# An antibody Fv against the FdxN element excision controlling factor protein

The surface covered by this antibody is a short helix and the loops on either side, near the C-terminus of the FdxN element excision controlling factor protein from Leptolyngbya sp. NIES-2104. It mixes exposed hydrophobic side chains, charged groups and accessible backbone.

Target: MSDRRYRNIILGVLQEIVARFQSTDSVRTVPVFDEAHNQYQILEIGWDESGNRIFQPIIHLELLEGKIWIQENVTDIDLAKELLEWDVDASDIVLGLHSPSLRRFSEYAID

Starting Fv: VH: EVKLVESGGGLGQPGGSLRLSCATSGFKFDDYNMNWARQPPGKALEWLGFIGIKFQGETTEYSASVKGRFTISRDNSQGILYLQMNTLRAEDSATYYCARTDDFALDYWGQGTSVTVSS VL: DVLMTQTPLSLPVSLGDQASISCRFSQSPDDPDLNNMLEWYLQKSGQSPKLLIYKVSNRASGVPDRFSGSGSGTDFTLKISRVEAEDLGVYYCFQLLSNSFTFGGGTKLEIK

Co-folded model of the target and the binder:
């Protein structure tokens, strides 16, 4: 498998998600893609209707040793299933947002 | 549509053996962790064990009540889950269910097969 | 050892009542992700169990919005806002404890 292929898949999936989550005047959806370090993040930046600060990653993917790590996902999107639809092997997806002991009960790689 | 059908239940003798099967259809069996559970007449459900997918090593976990006596295996080419029940005891009398794991939940269950171990 | 206690064992109701079922643990699990993996199942008489709620509060497909799950730490609750005849049966909580999945003892929801 090629890190370049998975990198392109990550970029494609996340760009599609950013397009779905269009920014408003008060809350922006901002991609932060660092291909040199294989860190791929979507941020929400702004203020909610109650005046509280919004500054948080809503999705974070990492490409580590040929595997895609889902490190954060606060959205309703099933990112692991999205990656499967883009032909990423289940054995190359790691649910990094879950502990190793819980991952062994998932359908994906433990590490 | 997802379907799980248990079979192989019936009368067993104390100290004897039975083998249960769970035939599956409507999903890619190879991609899912599988479970066995049971329910003695008039009692609560009891999870018995789990078998993982191939690329995780098809590792198994068992409840303390059956560990060492029962063995879970899977035939991915036929889409069949098995429960080998050895050293049967009267307390093994129950309805036995297979269930699929999806996203850490038992989302589909079979209708169950009845096992009676004579006392 | 973590003890899992489901209460009440029997919950008699009239149709249209609100019902509340509790699942409690003697201590929180060491892995904080496990607090988010509590599930509720309904088993109607003569039927196999059906998933109602997963990850504490998410309704499974086809489950009416009168069912709600909540809780954290050691205390979890299933609520039914208006009980209907089709809701009668035995409810089970379910969680991974020390690498072994465990059902609660069950709560029978039945007519007074």

H: and L: mark the antibody's heavy and light chains, and unprefixed residues belong to the target. Numbering is sequential along each chain. All structures and outcomes come from computation rather than experiment. Each design is compared with its parent, the best sequence up to that point.

## Around the target helix

For the L:L96P variant, predicted affinity holds steady. L:Leu96 in CDR-L3 rests against Phe105, whereas proline makes no lasting contact. Several other residues surround Phe105, which may make this one dispensable. The parent stays.

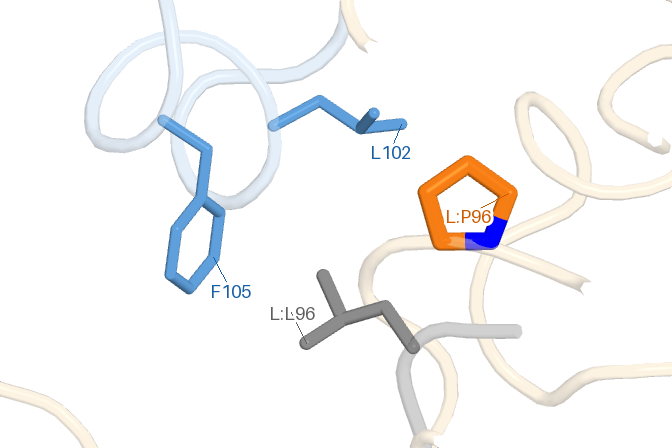
L:L96P near Leu102 and Phe105, with the old side chain gray, the new one orange and target residues blue. In every panel, a dashed line is a polar contact in that particular model; the text follows the consensus of the predictions, so the two can differ.

The short version for L:D33S is likely no change in binding. In CDR-L1, serine keeps the aspartate's hydrogen bond to His98 but loses the Ser99 backbone and Leu102. L:Leu34 and L:Leu96 replace L:Met37 against Leu102, and L:Asn99 reaches Phe105, perhaps compensating. Aspartate is retained.

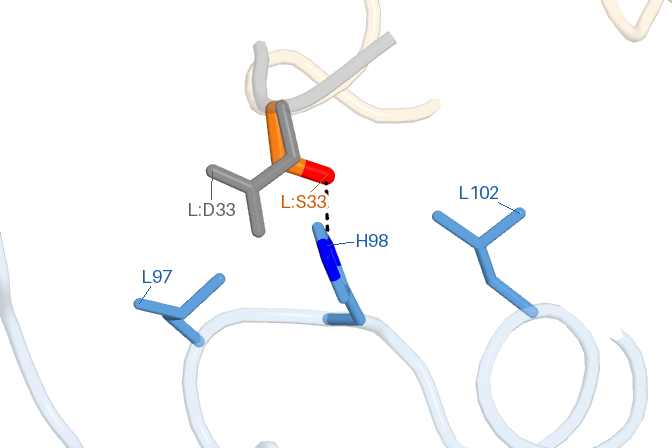
L:D33S near Leu97, His98 and Leu102, with the old binder superimposed on the new pose.

H:F50W gives predicted affinity on a par with the parent. This CDR-H2 phenylalanine lies against Phe105, and tryptophan also reaches Arg104. The larger ring fits without evident benefit and is not adopted.

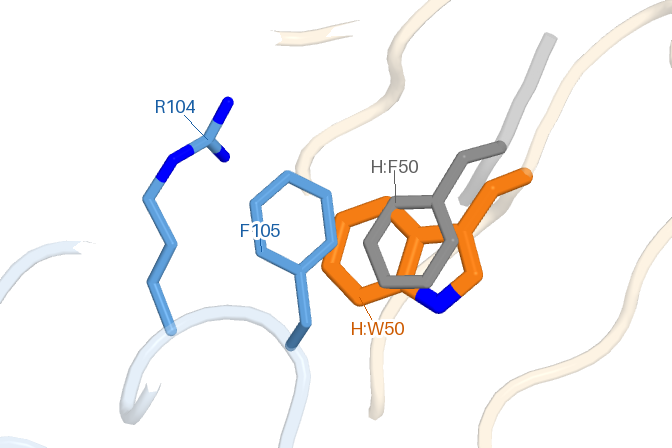
H:F50W beside Arg104 and Phe105.

## CDR-H2, CDR-H3 and the flanking loops

The design combining H:I53V, H:D103R and L:L97T seems, by prediction, to bind more strongly than the parent. Valine touches Glu107 as isoleucine does, and neither residue at L:97 holds a target contact. In CDR-H3, H:103 exchanges a backbone hydrogen bond to Glu107 for a salt bridge with Asp78.

H:Tyr32 gains Lys81, H:Asn33 and H:Phe55 gain Glu107, and H:Asp102 is no longer close to that like charge, although H:Gln56 loses Ile110. Less negative charge facing acidic residues is a plausible explanation, but no replacement is isolated. All three enter the new parent.

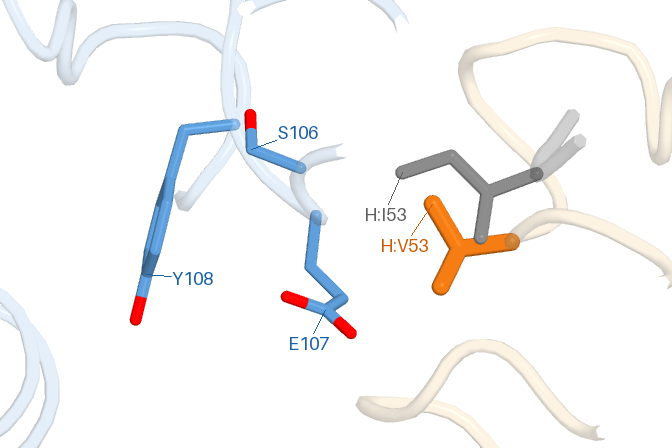
H:I53V beside Ser106, Glu107 and Tyr108.

H:F55I leaves the binder neither more nor less potent in the prediction. The CDR-H2 phenylalanine covers Ala90, Ser91, Glu107, Tyr108 and Ala109. Isoleucine gives up Glu107 and Ala109, while H:Gln56 gains contacts with Arg103, Arg104 and Ser106. A smaller hydrophobic group appears sufficient, but phenylalanine stays.

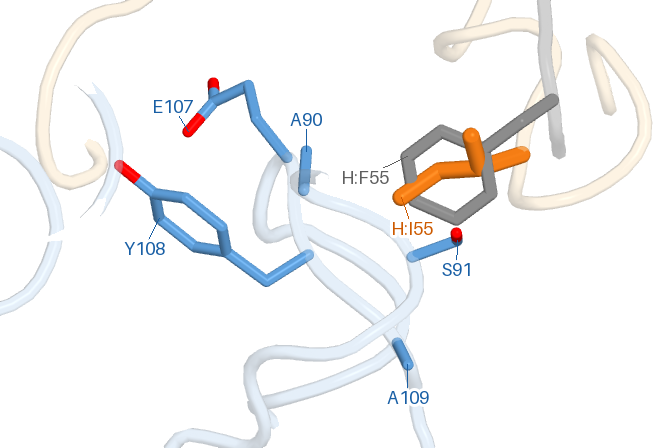
H:F55I among Ala90, Ser91, Glu107, Tyr108 and Ala109.

For H:R103N, computed affinity is about unchanged. A hydrogen bond to Asp78 replaces the salt bridge, suggesting that a neutral donor serves as well as a positive charge here. The parent keeps arginine.

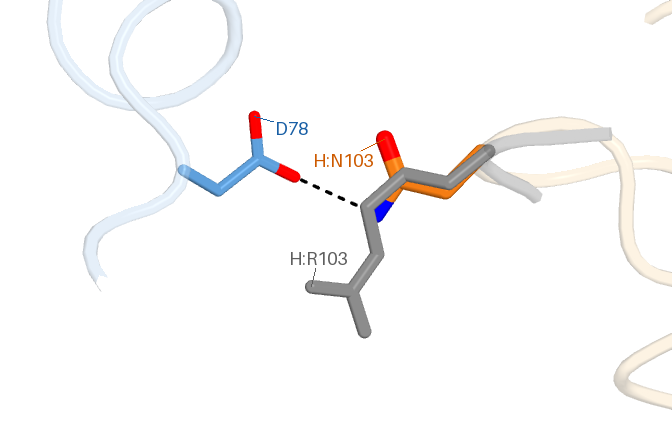
H:R103N beside Asp78.

Together, H:N33R, H:Q56K and L:L34F likely make no difference to predicted binding. In CDR-H1, arginine keeps the asparagine's bond to the Phe105 backbone and leans on that residue, but loses Glu107. H:Lys56 adds the Arg103 and Arg104 backbones to glutamine's partners, Ser106 and Tyr108, and touches Tyr108 and Ile110. L:Phe34 extends leucine's contact with Leu102 to Ser101 and Phe105.

H:Asp102 also comes close to Glu107 again. Gains and losses may cancel, and the combination is set aside.

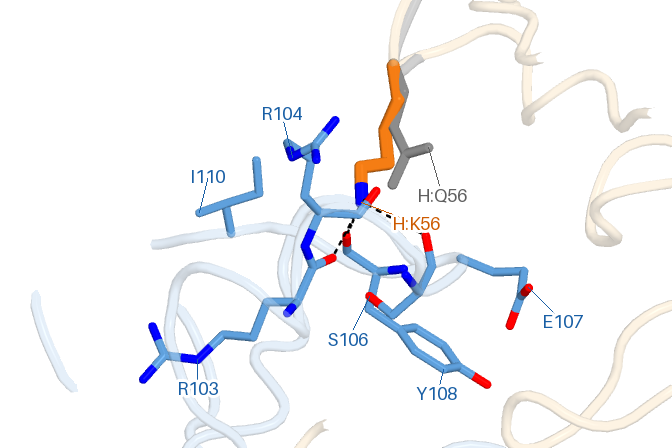
H:Q56K with Arg103, Arg104, Ser106, Glu107, Tyr108 and Ile110.

## The two ends of the helix

L:D31S brings a large loss of predicted affinity. The CDR-L1 aspartate hydrogen-bonds to Ser99, just before the helix, while serine holds no contact. A carboxylate suits the partial positive charge at a helix's N-terminus. Heavy-chain contacts with Lys81 and Glu107 also disappear, suggesting that this aspartate helps position the whole Fv. It is retained.

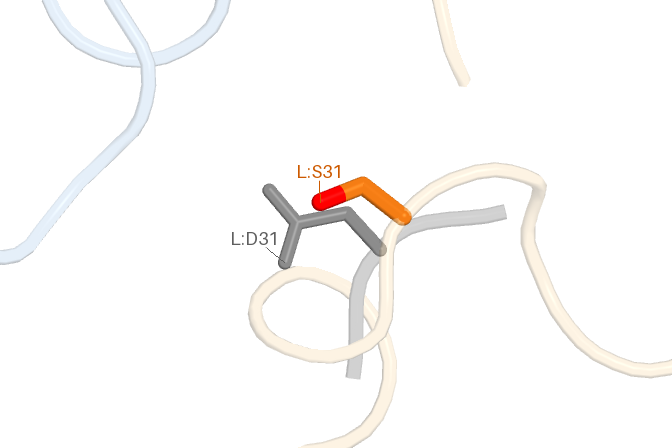
L:D31S, with the old binder overlaid on the new pose and no target residue near enough to draw.

On its own, H:Q56K appears to bind more strongly than the parent in the model. Lysine keeps the bonds to the Ser106 and Tyr108 backbones, adds one to Arg103's, and lies along Tyr108. Its ammonium group probably suits the carbonyl oxygens exposed where the helix ends. This becomes the parent, and it implies that H:N33R, L:L34F or both offset the benefit earlier.

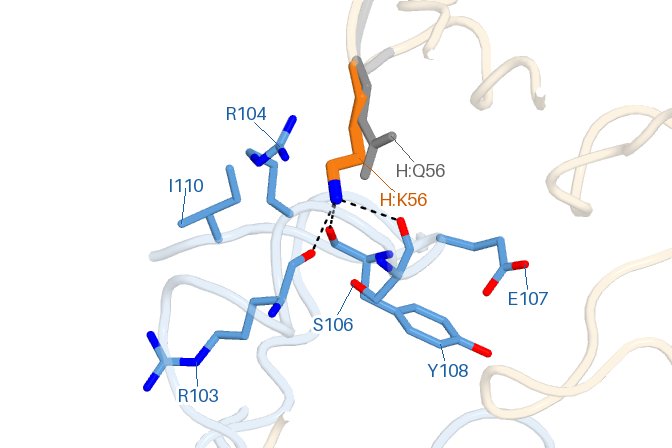
H:Q56K amid Arg103, Arg104, Ser106, Glu107, Tyr108 and Ile110.

H:F104Y with L:D31Q and L:D33G renders the binder far less potent, as computed. The CDR-H3 tyrosine keeps phenylalanine's contacts with Leu95, His98, Leu102, Phe105 and Ser106, adding a hydrogen bond to His98. Both light-chain positions lose their contacts, removing CDR-L1's hydrogen bonds to His98 and Ser99. That loss is the likelier cause, given L:D31S, but the effects cannot be separated. None is kept.

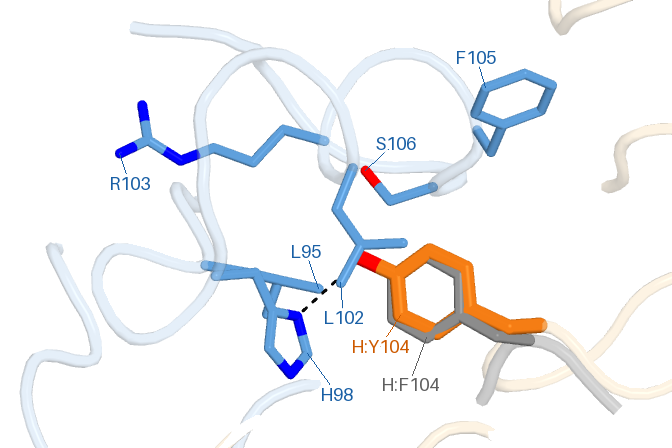
H:F104Y among Leu95, His98, Leu102, Arg103, Phe105 and Ser106.

## CDR-H2 and CDR-L3 along the helix

For the design with H:V53I, H:K56Q and L:S98D, predicted affinity declines sharply. Isoleucine still touches Glu107, but glutamine gives up the Arg103 bond and the packing against Tyr108. In CDR-L3, serine only grazes Arg104 and Phe105, and aspartate makes no stable contact. H:Asn33 and H:Phe55 also lose contacts with Glu107. Removing lysine probably contributes, though the other replacements may too. The parent stands.

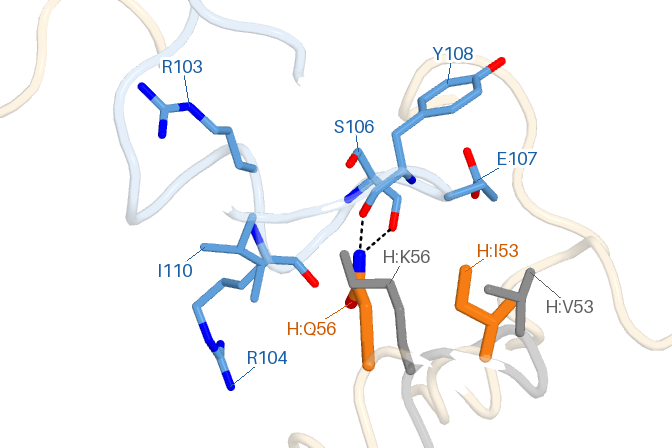
H:K56Q and H:V53I with Arg103, Arg104, Ser106, Glu107, Tyr108 and Ile110.

The short verdict on L:S98T is no expected change in binding. Threonine lacks even serine's marginal contact with Arg104 and Phe105, so that contact seems to matter little. Serine remains.

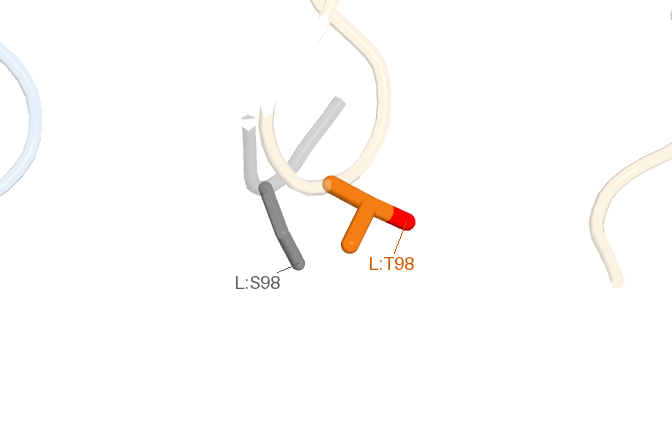
L:S98T, with no target residue close enough to be shown.

## Across the heavy- and light-chain contacts

Combining H:F55L, H:F104Y and L:D31E gives a large predicted loss of affinity. In the parent, these positions hold the patch around Tyr108, the hydrophobic face of the helix and Ser99, respectively. The variant cannot be placed reliably on the target, so contacts cannot explain the result. Earlier designs cast suspicion on L:D31E, but H:F104Y is never tested alone. All three are dropped.

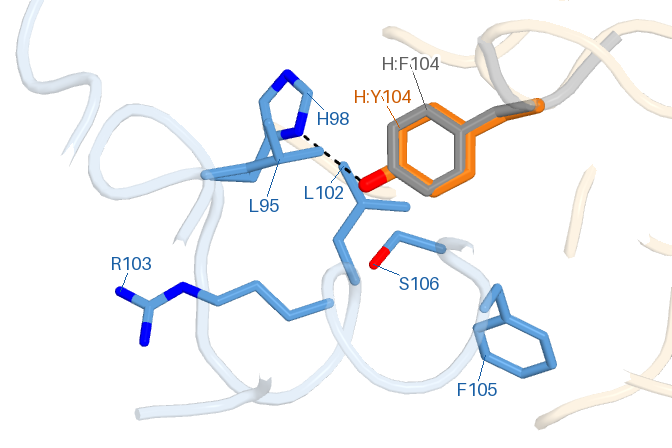
H:F104Y shown with Leu95, His98, Leu102, Arg103, Phe105 and Ser106.

H:K56N seems to bind far less strongly than the parent in the prediction. Asparagine bonds to the Tyr108 and Ile110 backbones and touches Ile110, but loses Arg103 and Ser106. H:Asn33 also lets go of Glu107. The series of lysine, glutamine and asparagine suggests that reach to the helix end matters, probably along with charge. Lysine stays.

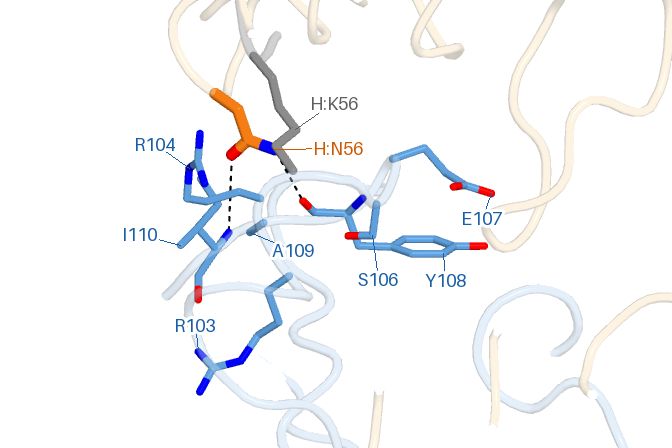
H:K56N near Arg103, Arg104, Ser106, Glu107, Tyr108, Ala109 and Ile110.

## The patches at Asp78 and Tyr108

H:D102R makes the binder more potent, according to the model. The CDR-H3 aspartate forms a salt bridge with Lys81 but sits close to Asp78. Arginine instead lies against Asp78 and pairs with its charge. H:Tyr32 now hydrogen-bonds to Lys81, and H:Arg103 reaches the Asp76 backbone. Turning repulsion into attraction apparently outweighs the lost bridge, and this design becomes the parent.

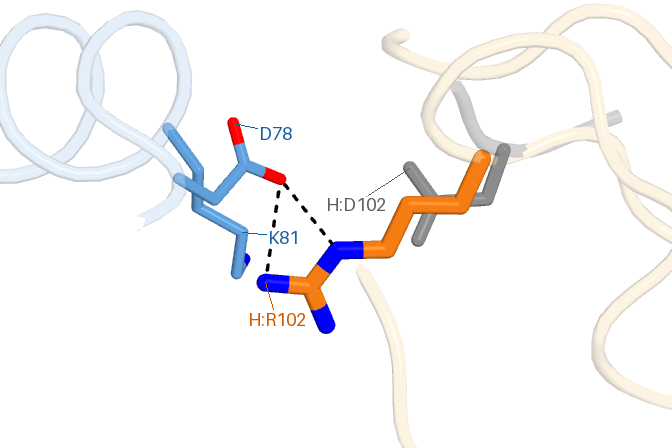
H:D102R beside Asp78 and Lys81.

For H:F55Y, predicted affinity declines. Tyrosine keeps most of the ring's packing, apart from Ala109, and adds hydrogen bonds to the backbones of Ala90, Glu107, Tyr108 and Ala109. The contacts alone do not explain the decline. Since isoleucine is tolerated, one possibility is that burying a hydroxyl costs more than these bonds return. Phenylalanine is kept.

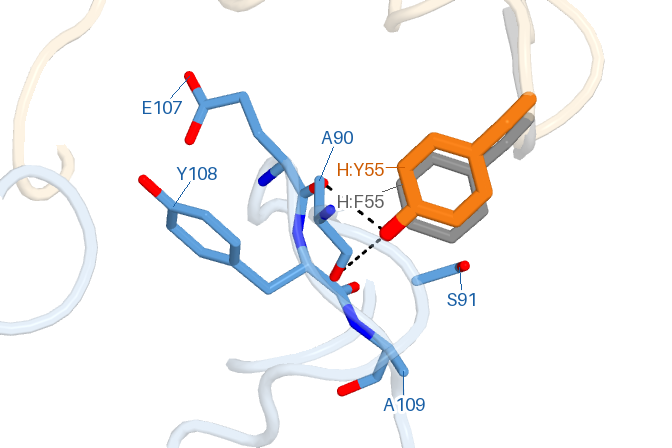
H:F55Y among Ala90, Ser91, Glu107, Tyr108 and Ala109.

## What the target wants

The best design carries H:I53V, H:Q56K, H:D102R, H:D103R and L:L97T. It is predicted to bind far better than the starting Fv, with a confidently modelled interface.

Final Fv: VH: EVKLVESGGGLGQPGGSLRLSCATSGFKFDDYNMNWARQPPGKALEWLGFIGVKFKGETTEYSASVKGRFTISRDNSQGILYLQMNTLRAEDSATYYCARTRRFALDYWGQGTSVTVSS VL: DVLMTQTPLSLPVSLGDQASISCRFSQSPDDPDLNNMLEWYLQKSGQSPKLLIYKVSNRASGVPDRFSGSGSGTDFTLKISRVEAEDLGVYYCFQLTSNSFTFGGGTKLEIK

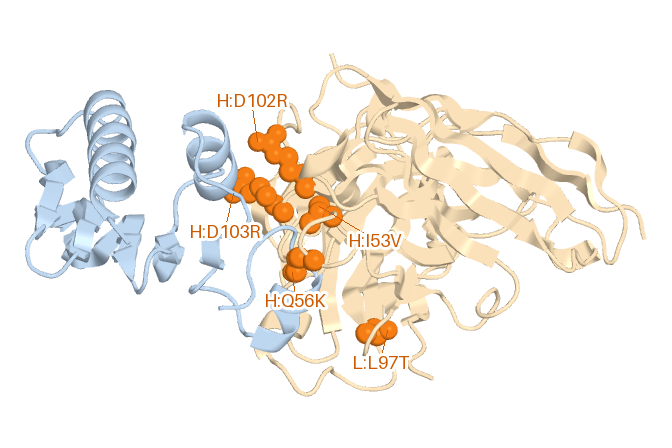
The final complex, with the target pale blue, the binder pale orange and side chains that differ from the start as orange spheres.

The predictions favor a hydrophobic center with polar anchors around it. H:Phe104 and H:Phe50, helped by light-chain aliphatic residues, cover Leu102 and Phe105, and extra bulk at H:50 brings no gain. The helix is best held by aspartate at L:31 at its start and lysine at H:56 at its end. Facing Asp78, the models prefer arginine at H:102 and accept either arginine or asparagine at H:103. H:55 suits a nonpolar side chain such as phenylalanine or isoleucine.

They argue against replacing L:Asp31, shortening H:Lys56, adding a hydroxyl at H:55 or placing an acid beside Asp78. Additional contacts alone are an unreliable guide to better predicted binding.